Nanobody variants against a Streptomyces allene oxide cyclase barrel-like domain-containing protein

The surface covered by this nanobody was a stretch of beta strands, bordered by a short helical segment and loops, on an allene oxide cyclase barrel-like domain-containing protein from Streptomyces. It mixed hydrophobic side chains with glycines and charged, mostly acidic, residues. All structures and changes in binding described here were computational predictions, not experimental observations.

Target sequence: MSKVTNSGTGDTSGLPELSILDGRHRLAVHGLTIHQDSFTIRYTITPPLPGGDDEASILLFLEAEDDLGRTYSDWGGAFGRSPDGTHTDGSITGQPAVAAGAGEIRARITFLRDGEEFPYALTLPLP

Starting nanobody: QVQLVESGGGLVQAGGSLRLSCAASGFTGTVTDSAWFRRAPGKEREFVAYIRMSDGKTEYTDSVKGRFTISRDHAKNTVSLQMNSLRPEDTAVYYCAKMVLDGGWGFTYWGQGTRVTVSA

Backbone model:
């Protein structure tokens, strides 16, 4: 069974930051954008994830619910190395539309690295 | 646009077999990884099987080892899941997921799912 790890920052921003992938990287959430039919979580990973065909592949997926009990499914994402090479930029999208009146998204983001699961829990406040 | 389409689901008696397939279309770049996940009624989506498209390395969740086999075809855009010795607890909607590497970016896509029902 994969270990679930949850942490976040203690400052007034409230945006989560996690140690991930056996402590080799840090994931920082930089935003949650609400769309008419979906929501997108934007994040960075430092140091950057491996690139190119020669390195271990990582698949990332989302499971989410809100504080009202509505569930959301992964609708895809993308990530790539930043232009300056210092980090990985990424986003992941959940559907359907965020329920009216919901106060938070409770997300589980799982990295599947070479078939091994690394799940992480995040709680993101909604505006 | 990118589409992943699962097929091969259906109703089968316990002990039986099914073969699922997942075809991908509408993308550029290279599929680097493929995986099957499933969602049983009232449960969270769970990992089932993984294959790395470049060398065929596989991994499975413990409950399916020895019974399920993931495979790729030589076209590298289609993967299959051979499910043998099926049990009622394998009843779920099965989802294909793929990573596509394009322009230095990795994109994750999901299929709509195919339903598998295993009767006692």
């Amino acid at each position: 069974m994969s270990k679930v790890t949850n942490s976040g920052t203690g400052d007034t921003s409230g945006l989560p930051e996690l140690s991930i992938l056996d402590g080799r990287h840090r994931l920082a959430v930089h935003g949650l954008t609400i769309h008419q039919d979906s929501f997108t979580i934007r994040y960075t990973i430092t140091p950057p994830l491996p690139g190119g065909d020669d390195e271990a592949s990582i698949l990332l997926f989302l499971e989410a619910e809100d504080d009202l009990g509505r569930t959301y499914s992964d609708w895809g994402g993308a990530f790539g190395r930043s232009p300056d090479g210092t980090h990985t930029d990424g986003s992941i999208t959940g559907q359907p539309a965020v329920a009216a009146g919901a106060g938070e998204i409770r997300a589980r983001i799982t990295f599947l690295r070479d078939g091994e699961e690394f799940p992480y829990a995040l709680t993101l406040p909604l505006p | 646009q990118v589409q992943l389409v699962e097929s091969g689901g259906g109703l089968v008696q316990a002990g039986g077999s099914l073969r699922l397939s997942c075809a991908a279309s509408g993308f550029t770049g290279t599929v680097t990884d493929s995986a099957w996940f499933r969602r049983a009624p009232g449960k969270e989506r769970e990992f089932v099987a993984y294959i790395r498209m470049s060398d065929g390395k596989t991994e499975y969740t413990d409950s399916v080892k020895g019974r399920f086999t993931i495979s790729r075809d030589h076209a590298k855009n289609t993967v299959s899941l051979q499910m043998n010795s099926l049990r009622p607890e394998d009843t779920a909607v099965y989802y294909c997921a793929k990573m596509v590497l394009d322009g230095g970016w990795g994109f994750t896509y999901w299929g709509q799912g195919t339903r598998v029902t295993v009767s006692a």

Numbering runs sequentially along each chain and follows no antibody scheme. At the start, G106 and T108 in the binder's CDR3 formed backbone-to-backbone hydrogen bonds with target F79 and G77. The binder's framework covered target F61 and L112, and its CDR2 met the target loop at D114 and G115. Each variant was made from, and compared with, the best design so far, called the incumbent.

Changing the binder from K to H at position 57 and T to K at position 108 was predicted to be strongly deleterious. Binder K57 had only grazed target D114, whereas T108 had rested against target L59. The variant could not be placed reliably, so its contacts and the role of each change were unknown.

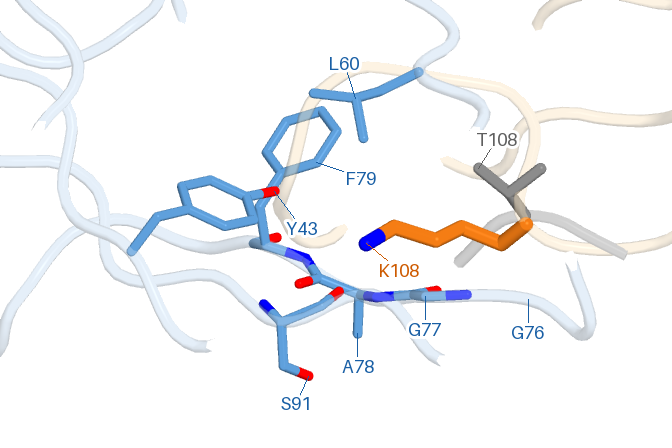
T to K at position 108, overlaid on the earlier pose near target L60, G77 and F79, with the old side chain gray, the new one orange and target residues blue. The close-ups each come from a single predicted structure, whose polar contacts are dashed; the text counts only contacts that most of the models share.

W to F at position 105 with T to S at position 108 ranked far worse. Binder W105 had lain across target A78, F79 and G80. Both changes removed nonpolar surface, a possible cause that could not be checked because no dependable complex emerged.

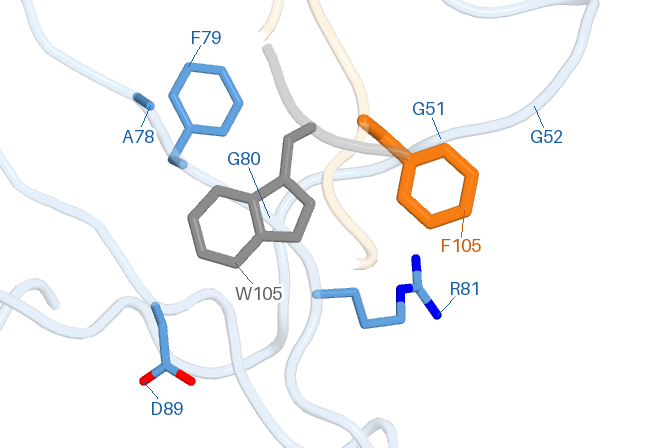
W to F at position 105, with target A78, F79, G80 and D89.

G to Y at position 106 was predicted to strengthen binding greatly, and this variant became the incumbent. The tyrosine kept the backbone hydrogen bond to target F79 and added packing against target A56 and F79. Elsewhere, binder W105 gained contact with target D89, and binder F47 lost target E117. The ring probably filled space between helix and strand that glycine had left empty.

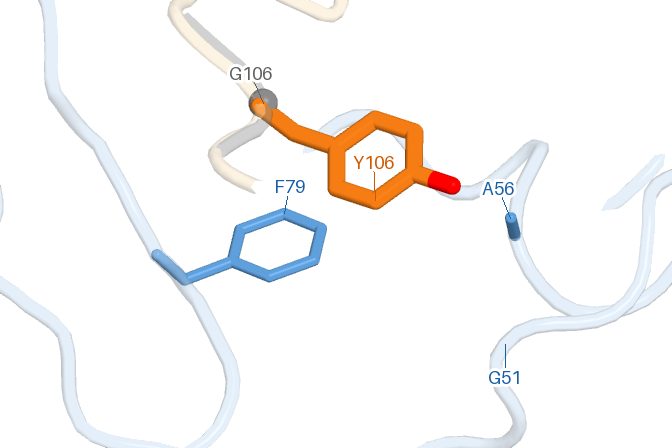
G to Y at position 106, with target G51, A56 and F79.

Y to P at position 106 with F to H at position 107 underperformed badly in silico. Binder F107 had contacted target A78, but the variant gave no trustworthy pose for comparison. Proline lacks a backbone NH and may have disrupted pairing with target F79, although the histidine could also have contributed.

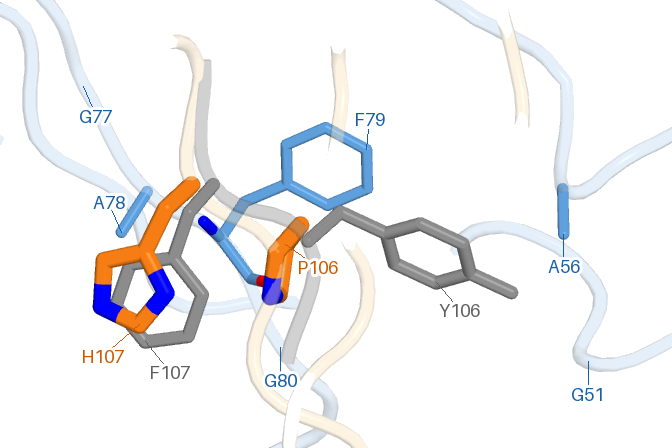
Y to P at position 106 and F to H at position 107, overlaid on the earlier pose near target A56, A78 and F79.

Y to H at position 106 was predicted to be neutral, and the tyrosine stayed. Histidine lost the contact with target A56 but kept both the packing and the backbone bond with target F79. This suggested that a flat ring against F79 mattered more than reaching the helix.

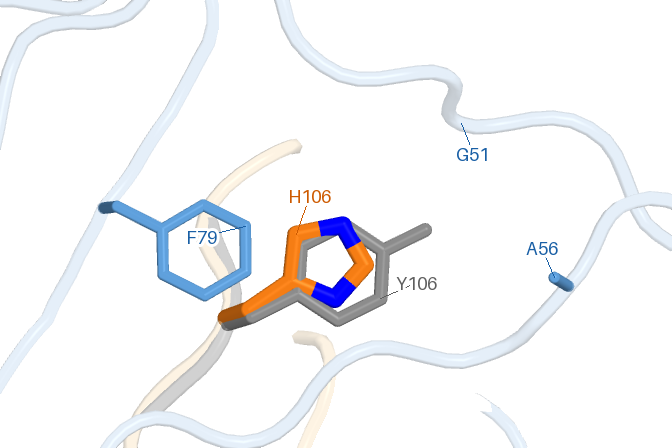
Y to H at position 106, with target G51, A56 and F79.

R to E at position 52 was predicted to weaken binding. Binder R52 had formed a salt bridge with target D114, while the glutamate merely brushed target S57. The lost charge pair, along with a new negative charge near an acidic surface, was the likely cost.

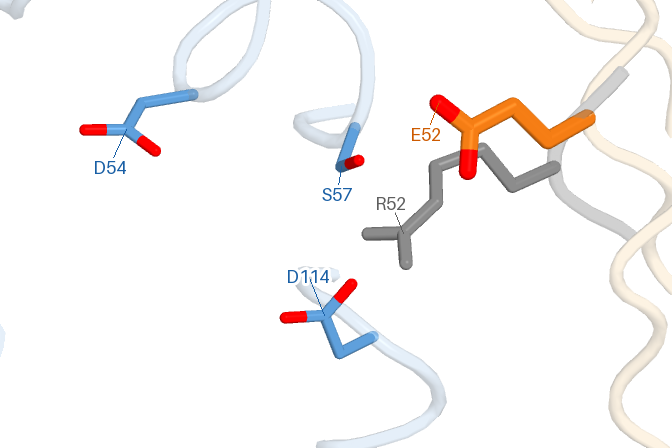
R to E at position 52, with target D54, S57 and D114.

The variant combining F to T at position 107 and T to E at position 108 ranked far worse. Binder T107 still touched target A78. Binder E108 kept the backbone bond to target G77 and added a hydrogen bond to the backbone of target L60, but brought its charge close to target D74. Repulsion may have outweighed the new bond, though the loss of the ring at 107 was not tested separately.

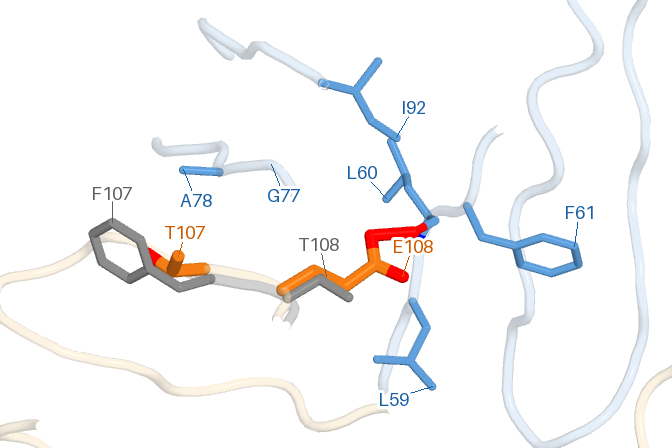
F to T at position 107 and T to E at position 108, with target L59, L60, G77 and A78.

M to L at position 99 with T to L at position 108 outperformed the incumbent in silico, and both changes were carried forward. Binder M99 had packed against target I58, L59 and F79, whereas L99 made only glancing contacts. At binder position 108, where the incumbent's threonine had offered just the backbone bond to target G77, leucine added packing against target L59. That hydrophobic contact was a plausible source of the gain, but neither change was isolated.

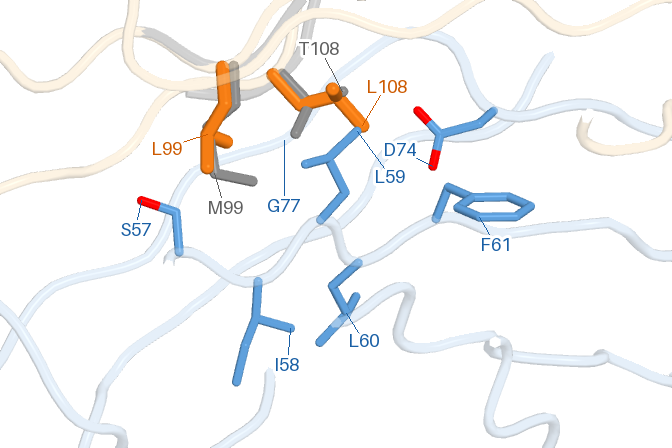
M to L at position 99 and T to L at position 108, with target I58, L59, F61 and G77.

W to L at position 105 was predicted to be deleterious. The tryptophan had spanned target A78, F79, G80 and D89, while leucine scarcely reached F79 and G80. A new contact between binder F37 and target L112 did not compensate. A broad ring seemed better suited to covering a strand with such small residues as alanine and glycine.

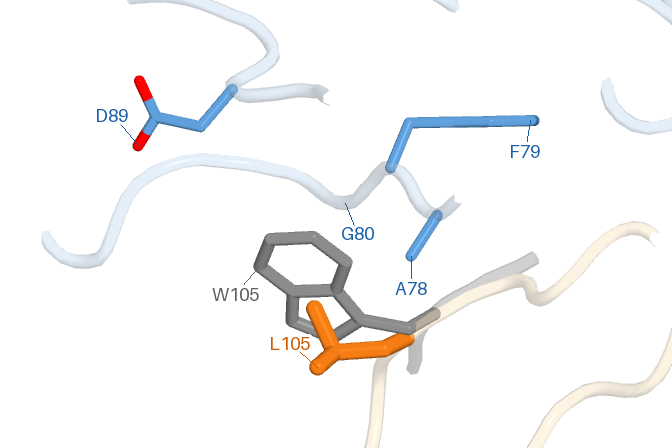
W to L at position 105, with target A78, F79, G80 and D89.

With M to L at position 53 and Y to L at position 106, the design ranked worse. Neither residue at binder position 53 made lasting contact with the target. Binder L106 kept the packing and backbone bond with target F79, but lost a hydrogen bond that the incumbent's tyrosine made to the backbone of target G52. Losing the polar ring was the more visible explanation, though an indirect effect from position 53 remained possible.

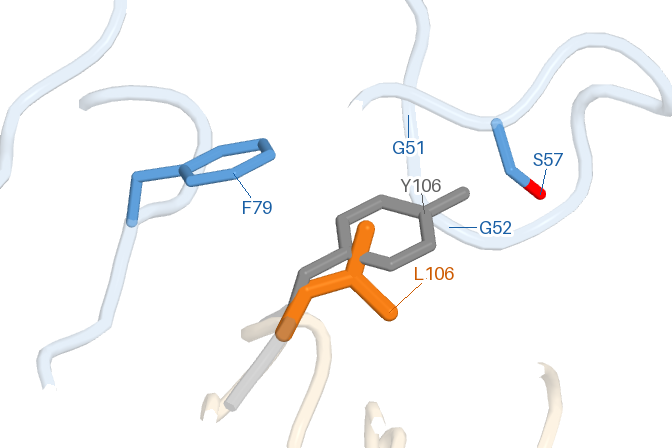
Y to L at position 106, with target G51, G52, S57 and F79.

Y to R at position 106 with F to P at position 107 was predicted to weaken binding severely. The original residues had lain against target F79 and A78, and no reliable arrangement was found for their replacements. Proline may have distorted the segment that paired with the target strand, but two aromatic rings were also lost at once.

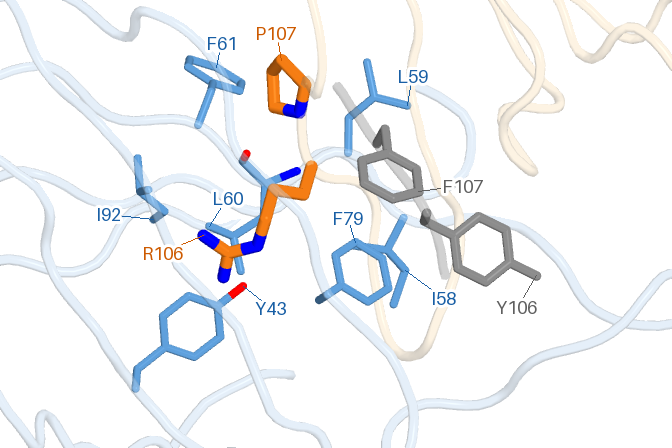
Y to R at position 106 and F to P at position 107, overlaid on the earlier pose near target I58, L59 and F79.

L to F at position 101 ranked about level with the incumbent and was not kept. Binder L101 had only skimmed target D53, and phenylalanine found no consistent partner. The position appeared to contribute little to the interface.

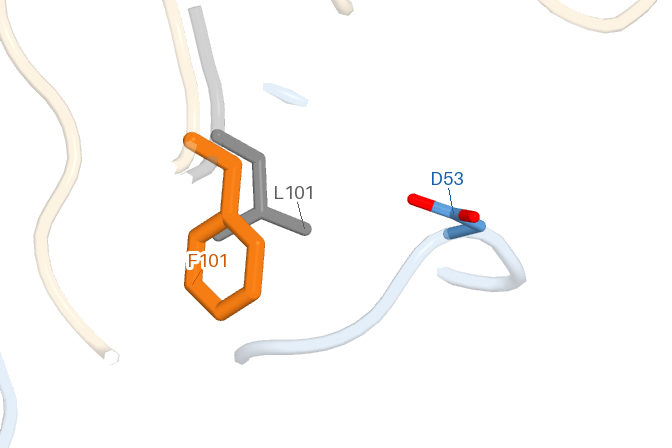
L to F at position 101, with target D53.

L to N at position 108 underperformed in silico. Asparagine preserved the backbone bond to target G77 but traded packing against target L59 for a hydrogen bond to the backbone of target L60. Since the two side chains are similar in size, this single change pointed to a preference for a nonpolar one. A polar group gives up bonds to water on entering an interface, and a new hydrogen bond does not always repay that cost.

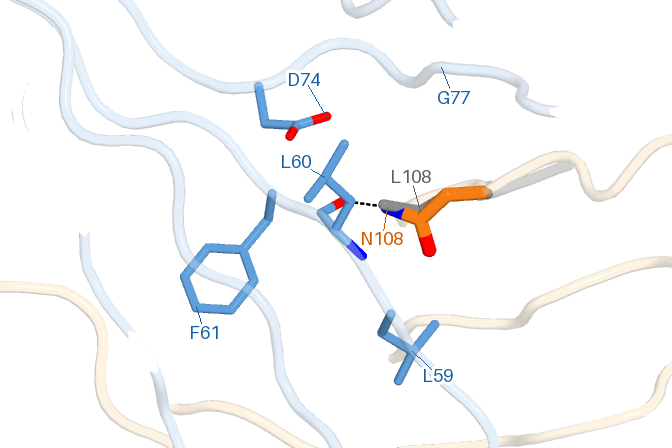
L to N at position 108, with target L59, L60, D74 and G77.

T to H at position 32 was predicted to be neutral, leaving the incumbent in place. Threonine had lightly touched target S57, whereas histidine hydrogen-bonded to the backbone of target G52. Binder Y50 also gained packing and a hydrogen bond with target S57, and binder F47 a backbone hydrogen bond to target E117. The contacts did not explain why these additions brought no benefit.

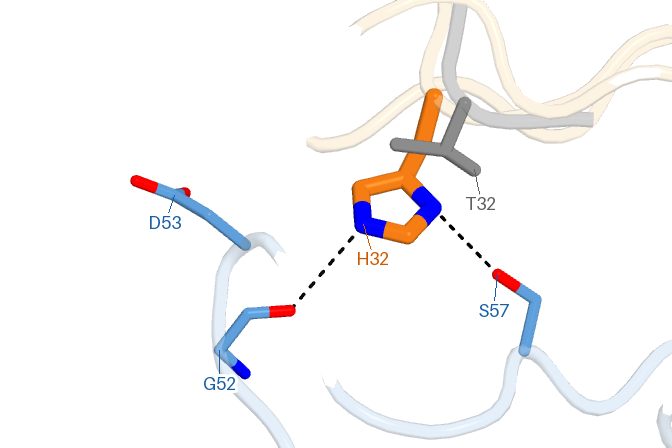
T to H at position 32, with target G52, D53 and S57.

D to L at position 33 was predicted to be beneficial and was carried forward. Aspartate had hydrogen-bonded to target S57 and touched target L59, and leucine packed against both. Binder T32 gained packing against target A56 and a hydrogen bond to its backbone, binder F37 reached target L59, and binder Y106 lost its bond to target G52. Replacing a charge beside the hydrophobic L59 with a nonpolar group probably outweighed the bonds given up.

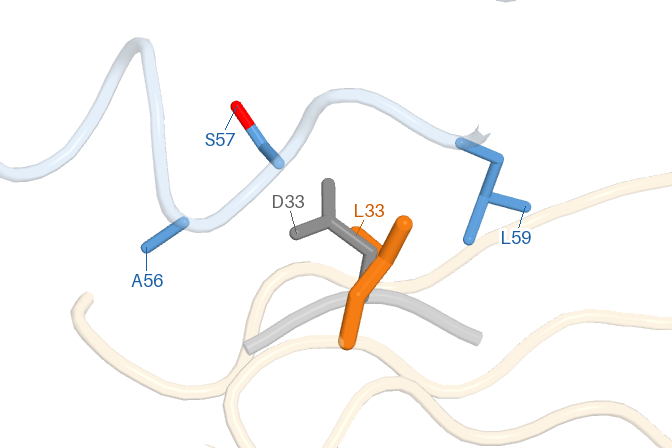
D to L at position 33, with target A56, S57 and L59.

The best design overall carried D to L at position 33, M to L at position 99, G to Y at position 106 and T to L at position 108. It ranked far better than the start, and its interface was predicted with confidence.

Final nanobody: QVQLVESGGGLVQAGGSLRLSCAASGFTGTVTLSAWFRRAPGKEREFVAYIRMSDGKTEYTDSVKGRFTISRDHAKNTVSLQMNSLRPEDTAVYYCAKLVLDGGWYFLYWGQGTRVTVSA

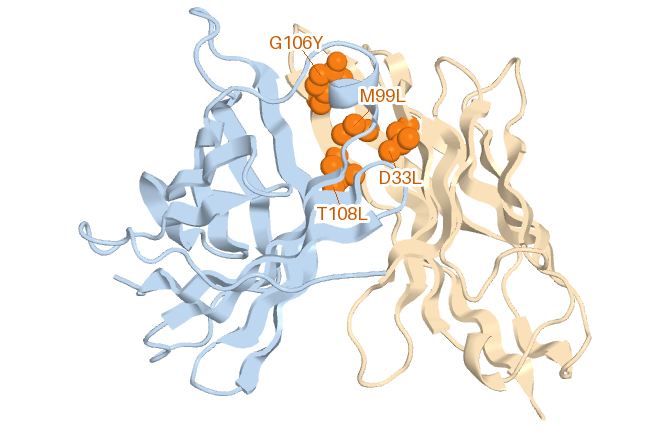
The final complex, with the target pale blue, the binder pale orange and the side chains that differ from the start as orange spheres.

Taken together, the predictions favored a CDR3 running along the target strand from G77 to G80, held by backbone hydrogen bonds from binder positions 106 and 108. They favored a broad tryptophan at binder position 105 and a ring at 106 against target F79, with tyrosine and histidine ranking alike. Around target L59 they preferred leucine to aspartate at binder position 33 and to asparagine at 108. In the final model, however, binder L33, F37 and L99 covered that target residue, and L108 retained only its backbone bond.

Binder F107 against target A78 and W110 against target F61, D74 and W75 extended the interface, though neither was varied alone. Near target D114 the predictions favored positive charge, with the salt bridge supplied by binder R52 at the start and by K57 in the final model. They argued against an acid at binder position 52, leucine at 105, glycine at 106 and trading nonpolar packing for a hydrogen bond at 108. Proline at 106 or 107 and a charge at 108 also looked best avoided, although each was seen only alongside another change.